Engineer: The target is a PPOX class probable F420-dependent enzyme from Streptosporangiales: MGKLNEDAKELLRRPIHGWATTVRSDGSLHNTVVWVDVDGDDVVFNTALGRVKDRNLRADPRVSVSVLDPENAFHLVSVSGTAKLEEEGADEVIDRLAKKYLGVDTYPYRQPGEERVTVRVTPEQVVYSPGR

The starting design is an 88-residue minibinder: GEESEKALKEALSKLSLEEIKGVIVKILKEAKREGGSTHVDVVNKIIKIIPDNEDVDPDQLVIMLDQAFKIPGTTLEDVIKAVERIIQ

Co-folded model of the target and the binder:
């Protein structure tokens, strides 16, 4: 089961915060809250060049992204896979995420000199619990 | 300017997570005292000075602060109290 079904995609499209786990150079895990979305069969989130997630994923592309429905603890999706880091189009991705999560057309928290990076996750293992 | 922002970020890079949380609370209290600031303005002020290091993820901080301001009926004072509980 290495592909998102439509129900899992629907949950991932909701403005629910996700957790992204990446691997540090010493093998320990780094966990952060992220905004997530679906693009085709892939899970996407966004970071900036030089952040811990960016550095971790460039060295080790293994990544996990999980989303839990805050209204139903049995309704969740967890995706493990490999990341590709995409600089082209990343400004548009963070703007789309800002629209999804904040309701605004443009991400309002960009800093001078900041270079956005999209993390594209190709699912390799997917756990989807539809809840009740 | 950029030079004073860079110098401030270098000094702040040596702070522990608890000290960074204290700086955030200080910024929030000043914004409450002065009035007229939007939550976007406040979050940008915080993000501008917070160092990017192993202990702090600026994107996660944006998410947490912006989400806190979106809870219906939440005041700036409520956000301050929440941050204070985390660092106590």
């Amino acid at each position: 089961m290495g592909k998102l079904n439509e129900d899992a995609k629907e949950l991932l499209r909701r403005p629910i915060h996700g957790w992204a786990t990446t691997v540090r150079s010493d093998g320990s895990l780094h966990n952060t809250v992220v905004w997530v979305d679906v693009d085709g069969d892939d899970v996407v989130f966004n970071t900036a060049l030089g952040r811990v997630k960016d550095r971790n994923l460039r060295a080790d592309p293994r990544v996990s992204v999980s989303v839990l429905d805050p209204e139903n603890a049995f309704h969740l999706v967890s995706v493990s896979g490999t990341a590709k880091l995409e600089e082209e189009g990343a400004d548009e991705v963070i703007d789309r995420l800002a629209k999804k999560y904040l309701g605004v057309d443009t991400y309002p928290y960009r800093q001078p000199g900041e270079e956005r990076v999209t993390v594209r996750v190709t699912p390799e293992q997917v756990v989807y619990s539809p809840g009740r | 300017g950029e030079e004073s922002e860079k110098a401030l970020k270098e000094a702040l890079s040596k702070l522990s997570l608890e000290e960074i949380k204290g700086v955030i609370v200080k910024i929030l209290k000043e914004a409450k005292r002065e009035g007229g600031s939007t939550h976007v303005d406040v979050v940008n002020k915080i993000i501008k000075i917070i160092p990017d290091n192993e202990d702090v993820d600026p994107d996660q901080l944006v998410i947490m602060l912006d989400q806190a301001f979106k809870i219906p009926g939440t005041t700036l004072e409520d956000v301050i109290k929440a941050v204070e509980r985390i660092i106590q």

How does it sit?

Analyst: All structures and binding changes here are computed predictions, not observations. The binder's third helix rests on target Tyr109 and Gln111. An acidic loop pairs with target Arg24, Arg51, Lys53 and Arg55, and the fourth helix sets Ile63 against target His17, Val33, Val34 and Trp35.

Engineer: Does changing binder histidine 39 to leucine, valine 43 to alanine, aspartate 52 to alanine and aspartate 57 to tyrosine improve binding?

Analyst: No, a large regression is predicted, with no reliable placement. Removing the aspartates that pair with target Arg51 and Lys53 may contribute.

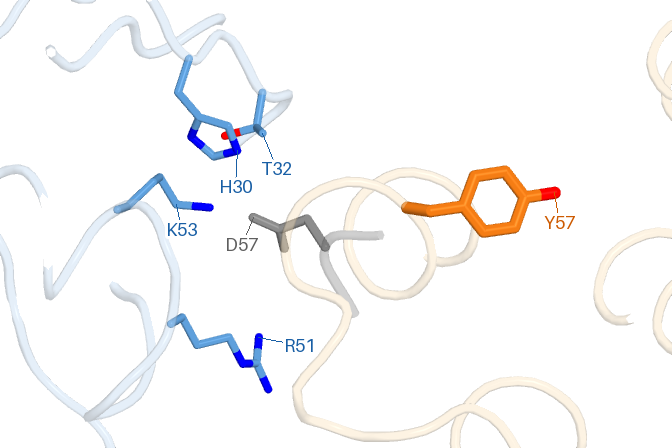
Aspartate 57 to tyrosine near target Thr32 and Lys53, with the old side chain gray, the new orange and target residues blue. The close-ups each come from a single predicted structure, whose polar contacts are dashed; only those that persist from model to model count as bonds in the text.

Engineer: Do asparagine 44 to leucine, isoleucine 47 to serine, aspartate 59 to tyrosine and lysine 70 to aspartate improve or spoil binding?

Analyst: They spoil predicted binding badly, leaving the pose uncertain. Leucine cannot reproduce Asn44's hydrogen bonds to target Pro108 and Gln111, nor tyrosine Asp59's salt bridges to target Arg51 and Arg116.

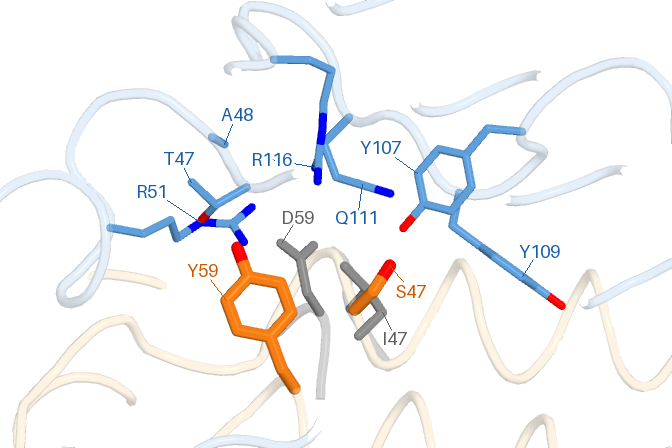
Aspartate 59 to tyrosine and isoleucine 47 to serine, overlaid on the earlier pose near target Arg51, Gln111 and Arg116.

Engineer: Is the binder worse after glutamate 54 to tryptophan and glutamine 67 to glutamate?

Analyst: No, it is predicted to bind better and becomes the best design so far. Position 54 loses salt bridges to target Arg24 and Arg55, but binder Asp55 now engages target Arg24 and His30, perhaps compensating. Glu67 stays against target His17 without the former hydrogen bond.

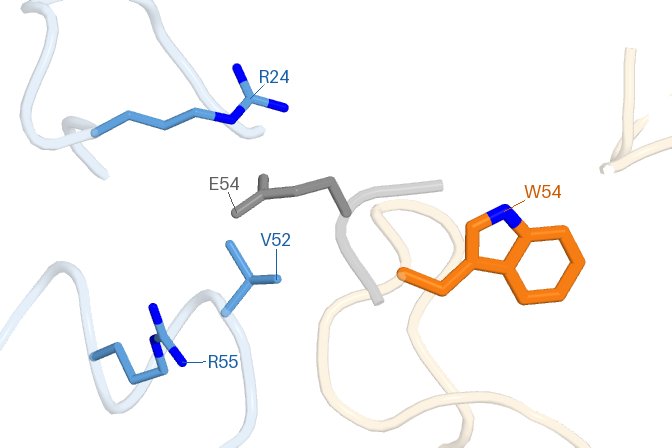
Glutamate 54 to tryptophan near target Arg24, Val52 and Arg55.

Engineer: Are proline 58 to tyrosine, leucine 61 to isoleucine, aspartate 66 to glutamine and glutamate 67 to glutamine an improvement?

Analyst: No, predicted binding falls sharply, without a dependable pose. Larger side chains may fit poorly where Pro58 meets target Arg51 and Asp66 hydrogen-bonds to target Tyr109.

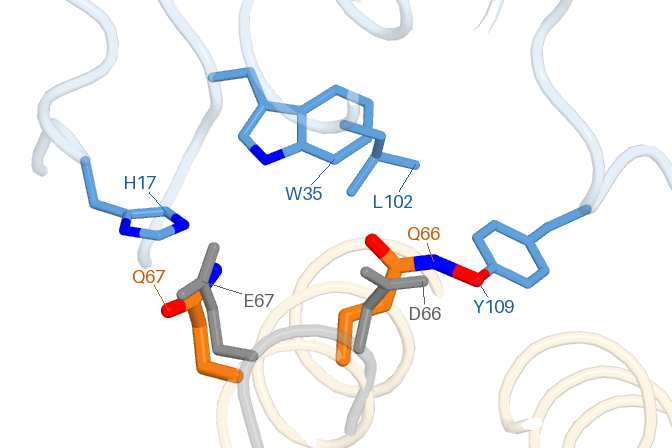
Aspartate 66 to glutamine and glutamate 67 to glutamine near target His17, Leu102 and Tyr109.

Engineer: Do valine 43 to tryptophan, aspartate 52 to threonine, aspartate 57 to lysine and glutamine 60 to leucine help or harm?

Analyst: They greatly harm modelled binding, and the placement is unclear. Lys57 may be repelled by target Arg51 and Lys53, while leucine cannot keep Gln60's hydrogen bond to the target's Val33 backbone.

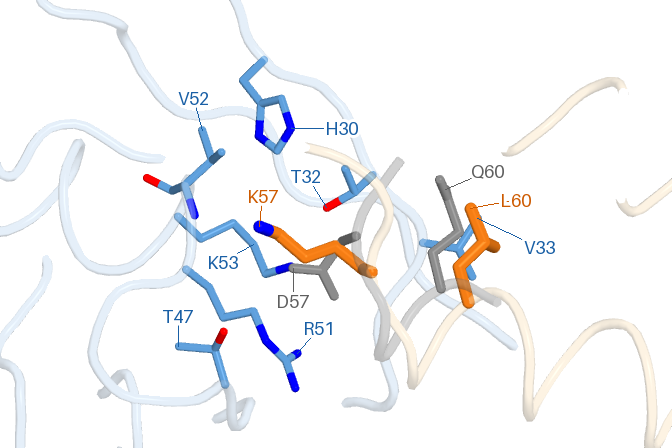
Aspartate 57 to lysine and glutamine 60 to leucine near target Val33, Arg51 and Lys53.

Engineer: Is binding worse after tryptophan 54 to glutamate, valine 56 to arginine, proline 58 to serine and aspartate 66 to asparagine?

Analyst: No, it is predicted to be better, and all four carry forward. Glu54 regains its salt bridge to target Arg55, and Ser58 hydrogen-bonds to target Arg51 where proline only packed. Asn66 retains the contacts with target Leu102 and Tyr109, while Arg56 has no lasting partner. The added polar contacts may help, but no replacement is isolated.

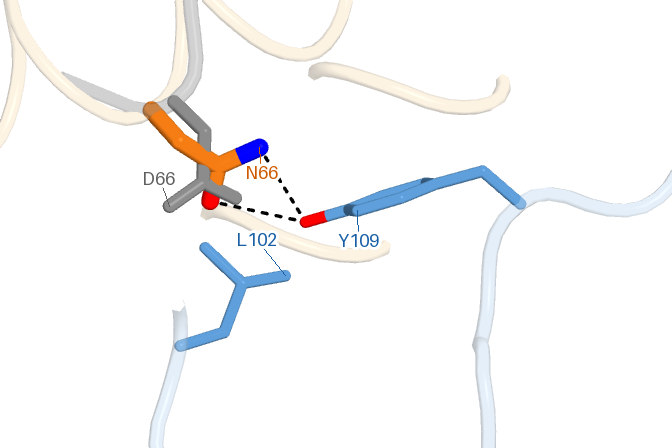
Aspartate 66 to asparagine near target Leu102 and Tyr109.

Engineer: Do glutamate 5 to aspartate, isoleucine 47 to valine and threonine 74 to lysine improve on that?

Analyst: No, a regression is predicted. The shorter Asp5 loses contact with target Pro112, Val47 still meets target Gln111, and position 74 stays off the interface. Reduced packing is one possible cause.

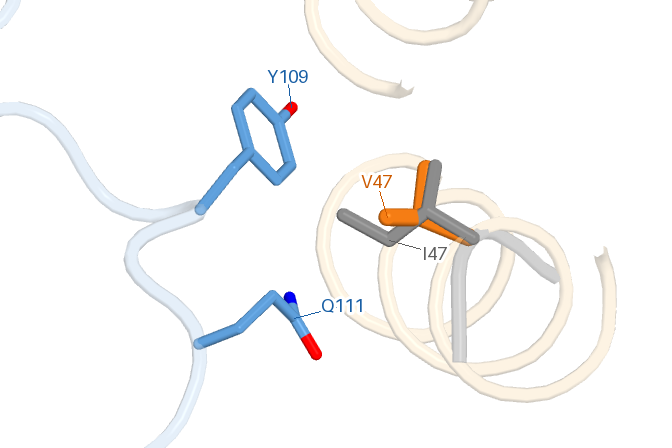
Isoleucine 47 to valine near target Tyr109 and Gln111.

Engineer: Do aspartate 52 to tyrosine, glutamate 54 to leucine, valine 62 to tryptophan and glutamate 67 to asparagine improve or spoil binding?

Analyst: They are predicted to spoil it severely, with no trustworthy pose. Acidic partners for target Arg51 and Arg55 disappear, and tryptophan may crowd Val62's place against target Trp35 and Tyr109.

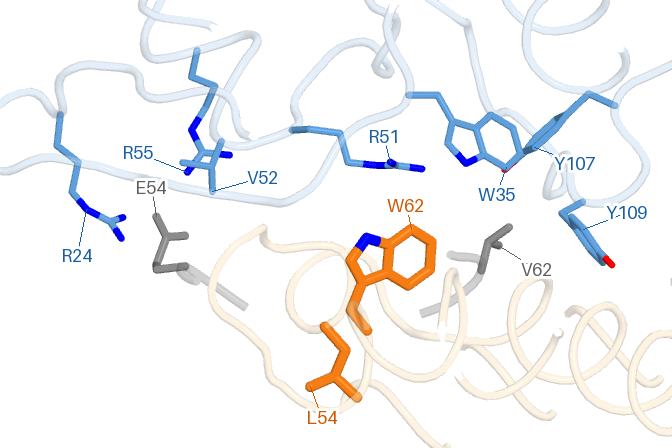
Glutamate 54 to leucine and valine 62 to tryptophan, overlaid on the earlier pose near target Trp35, Arg55 and Tyr109.

Engineer: After isoleucine 47 to leucine and serine 58 to lysine, is the binder worse than the best design so far?

Analyst: Yes, it is expected to bind worse. Leu47 adds contact with target Tyr109, but position 58 trades its hydrogen bond to target Arg51 for contact with target Gln111. Binder Asp57 also loses its salt bridge to that arginine, so lysine may disturb this polar network.

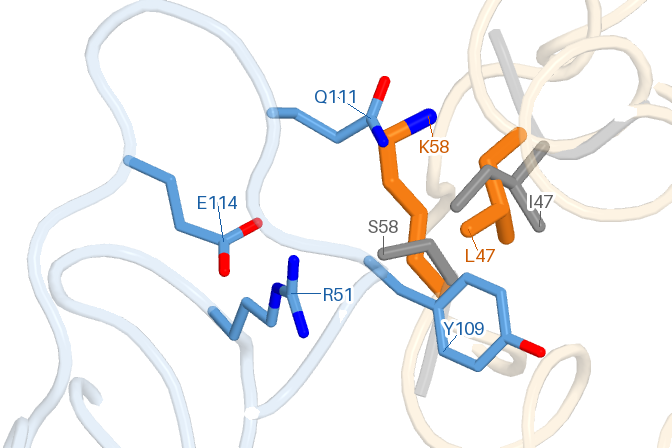
Isoleucine 47 to leucine and serine 58 to lysine near target Arg51, Tyr109 and Gln111.

Engineer: Are valine 40 to isoleucine, aspartate 52 to glycine and glutamate 54 to glutamine an improvement?

Analyst: No, the computed regression is large. Ile40 keeps valine's contacts, but binder positions 52, 54 and 55 lose salt bridges to target Arg51, Arg55 and Arg24, respectively. The less acidic loop probably suits this basic patch poorly.

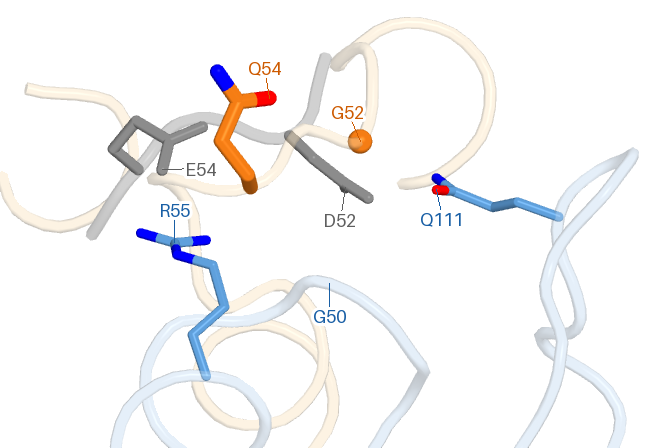
Glutamate 54 to glutamine and aspartate 52 to glycine near target Arg55 and Gln111, with the old binder overlaid on the new pose.

Engineer: Do glutamate 5 to serine, aspartate 57 to glutamate, valine 62 to isoleucine and asparagine 66 to valine help or hurt?

Analyst: They hurt predicted binding greatly. Glu57 gains contacts, including a salt bridge to target Lys53. Other losses may outweigh them: position 62 leaves target Trp35, and positions 58 and 66 lose hydrogen bonds to target Arg51 and Tyr109.

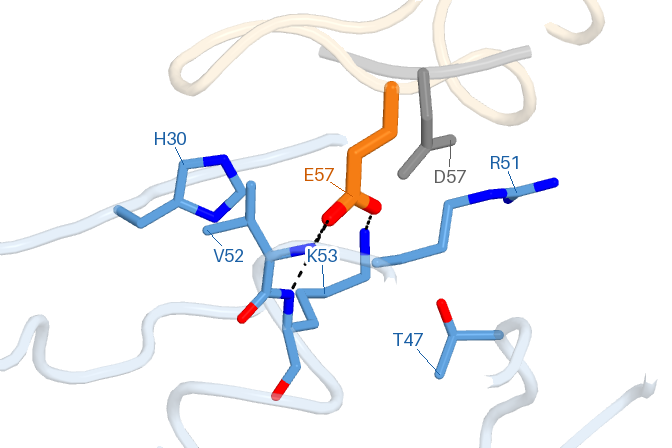
Aspartate 57 to glutamate near target His30, Arg51 and Lys53.

Engineer: Is binding worse after asparagine 44 to glutamate, glutamate 54 to leucine, aspartate 55 to isoleucine and asparagine 66 to aspartate?

Analyst: Yes, far worse in the prediction. The newly hydrophobic loop residues lose target Arg24, His30 and Arg55, and Glu44 lacks the hydrogen bond to the target's Pro108 backbone. Asp66 still bonds to target Tyr109, making it a less likely cause.

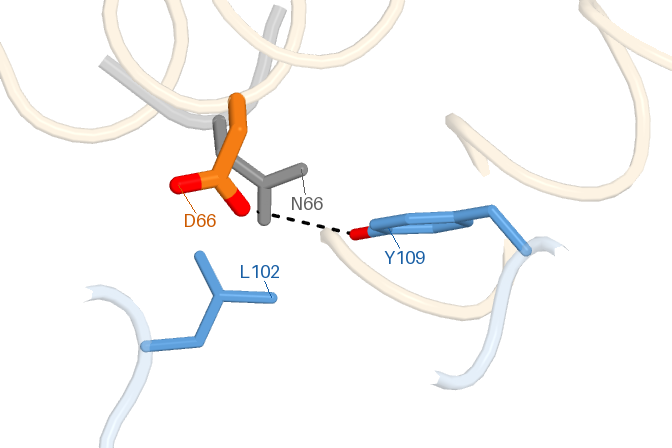
Asparagine 66 to aspartate near target Leu102 and Tyr109.

Engineer: Does the trial with isoleucine 47 to serine, aspartate 55 to glutamine, serine 58 to glutamine and aspartate 59 to tyrosine improve binding?

Analyst: No, predicted binding drops steeply, and no convincing pose emerges. Removing the charges that pair with target Arg24, Arg51 and Arg116 plausibly contributes.

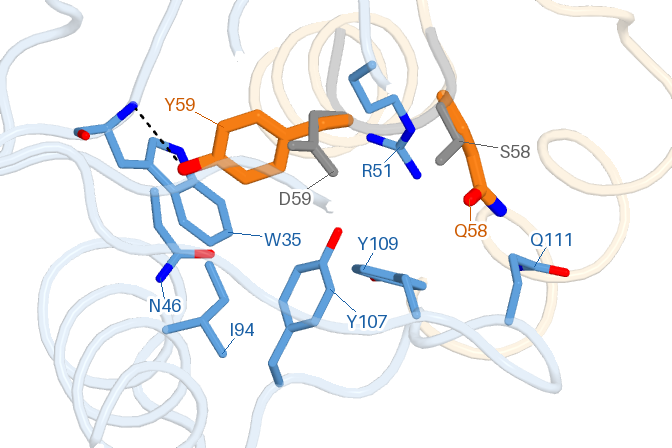
Aspartate 59 to tyrosine and serine 58 to glutamine near target Trp35, Arg51 and Tyr109.

Engineer: Do histidine 39 to tryptophan, lysine 70 to arginine and proline 72 to asparagine improve or spoil binding?

Analyst: They improve predicted binding, and all are kept. Trp39, like histidine, only grazes target Tyr109, and Arg70 and Asn72 make no persistent contact, so their own contacts do not explain it. The benefit may be indirect: binder Asn44 regains a hydrogen bond to target Gln111, and binder Ile47 settles against target Tyr109.

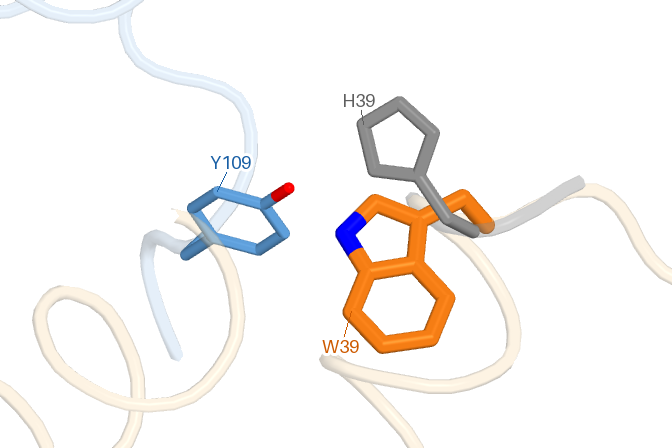
Histidine 39 to tryptophan near target Tyr109.

Engineer: Is the binder worse after asparagine 53 to isoleucine, valine 62 to glycine and asparagine 66 to phenylalanine?

Analyst: Yes, it is predicted to bind much worse, with its placement unresolved. Glycine removes the side chain touching target Trp35 and may loosen the helix, while phenylalanine cannot keep Asn66's hydrogen bond to target Tyr109.

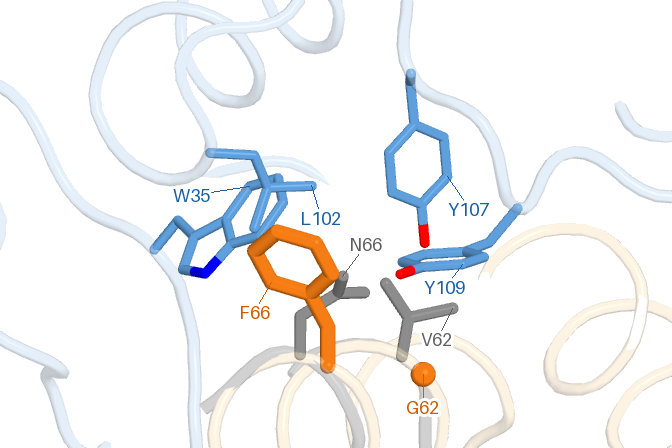
Asparagine 66 to phenylalanine and valine 62 to glycine near target Trp35, Leu102 and Tyr109.

Engineer: Are lysine 48 to methionine, asparagine 53 to methionine and valine 62 to leucine an improvement?

Analyst: No, a large regression is expected, with an uncertain pose. Lys48 and Asn53 only brush the target, so leucine fitting poorly against target Trp35 and Tyr109 is a plausible but unproven explanation.

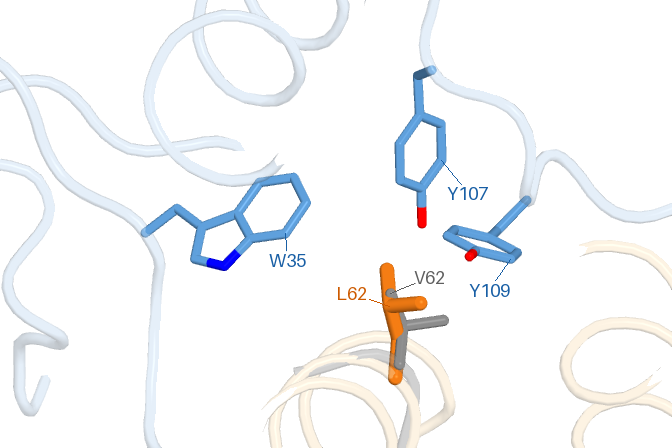
Valine 62 to leucine near target Trp35, Tyr107 and Tyr109.

Engineer: Which design is best overall?

Analyst: The one that differs from the start by Trp39, Arg56, Ser58, Asn66, Glu67, Arg70 and Asn72. It is predicted to bind far better, with a confidently modelled interface: GEESEKALKEALSKLSLEEIKGVIVKILKEAKREGGSTWVDVVNKIIKIIPDNEDRDSDQLVIMLNEAFRINGTTLEDVIKAVERIIQ

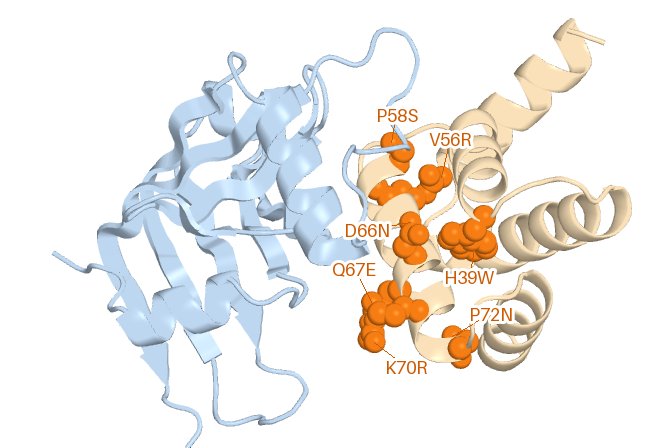
The final complex, with the target pale blue, the binder pale orange and side chains differing from the start as orange spheres.

Engineer: What does this target want from a binder?

Analyst: The predictions favor acidic side chains at binder positions 52, 55, 57 and 59, facing target Arg24, Arg51, Lys53 and Arg116, with a small hydrogen-bonding serine at 58. Binder Glu54 pairs with target Arg55, though one improved design does without it.

They also favor hydrophobic packing: binder Val40, Val43 and Ile47 around target Tyr109, and binder Val62 and Ile63 against target Trp35. Binder Asn44 and Asn66 add hydrogen bonds on and around target Tyr109.

They argue against stripping the loop's negative charge, placing lysine at 57 or 58, resizing Val62 or making position 66 hydrophobic. Because every trial combines replacements, each of these preferences remains an inference.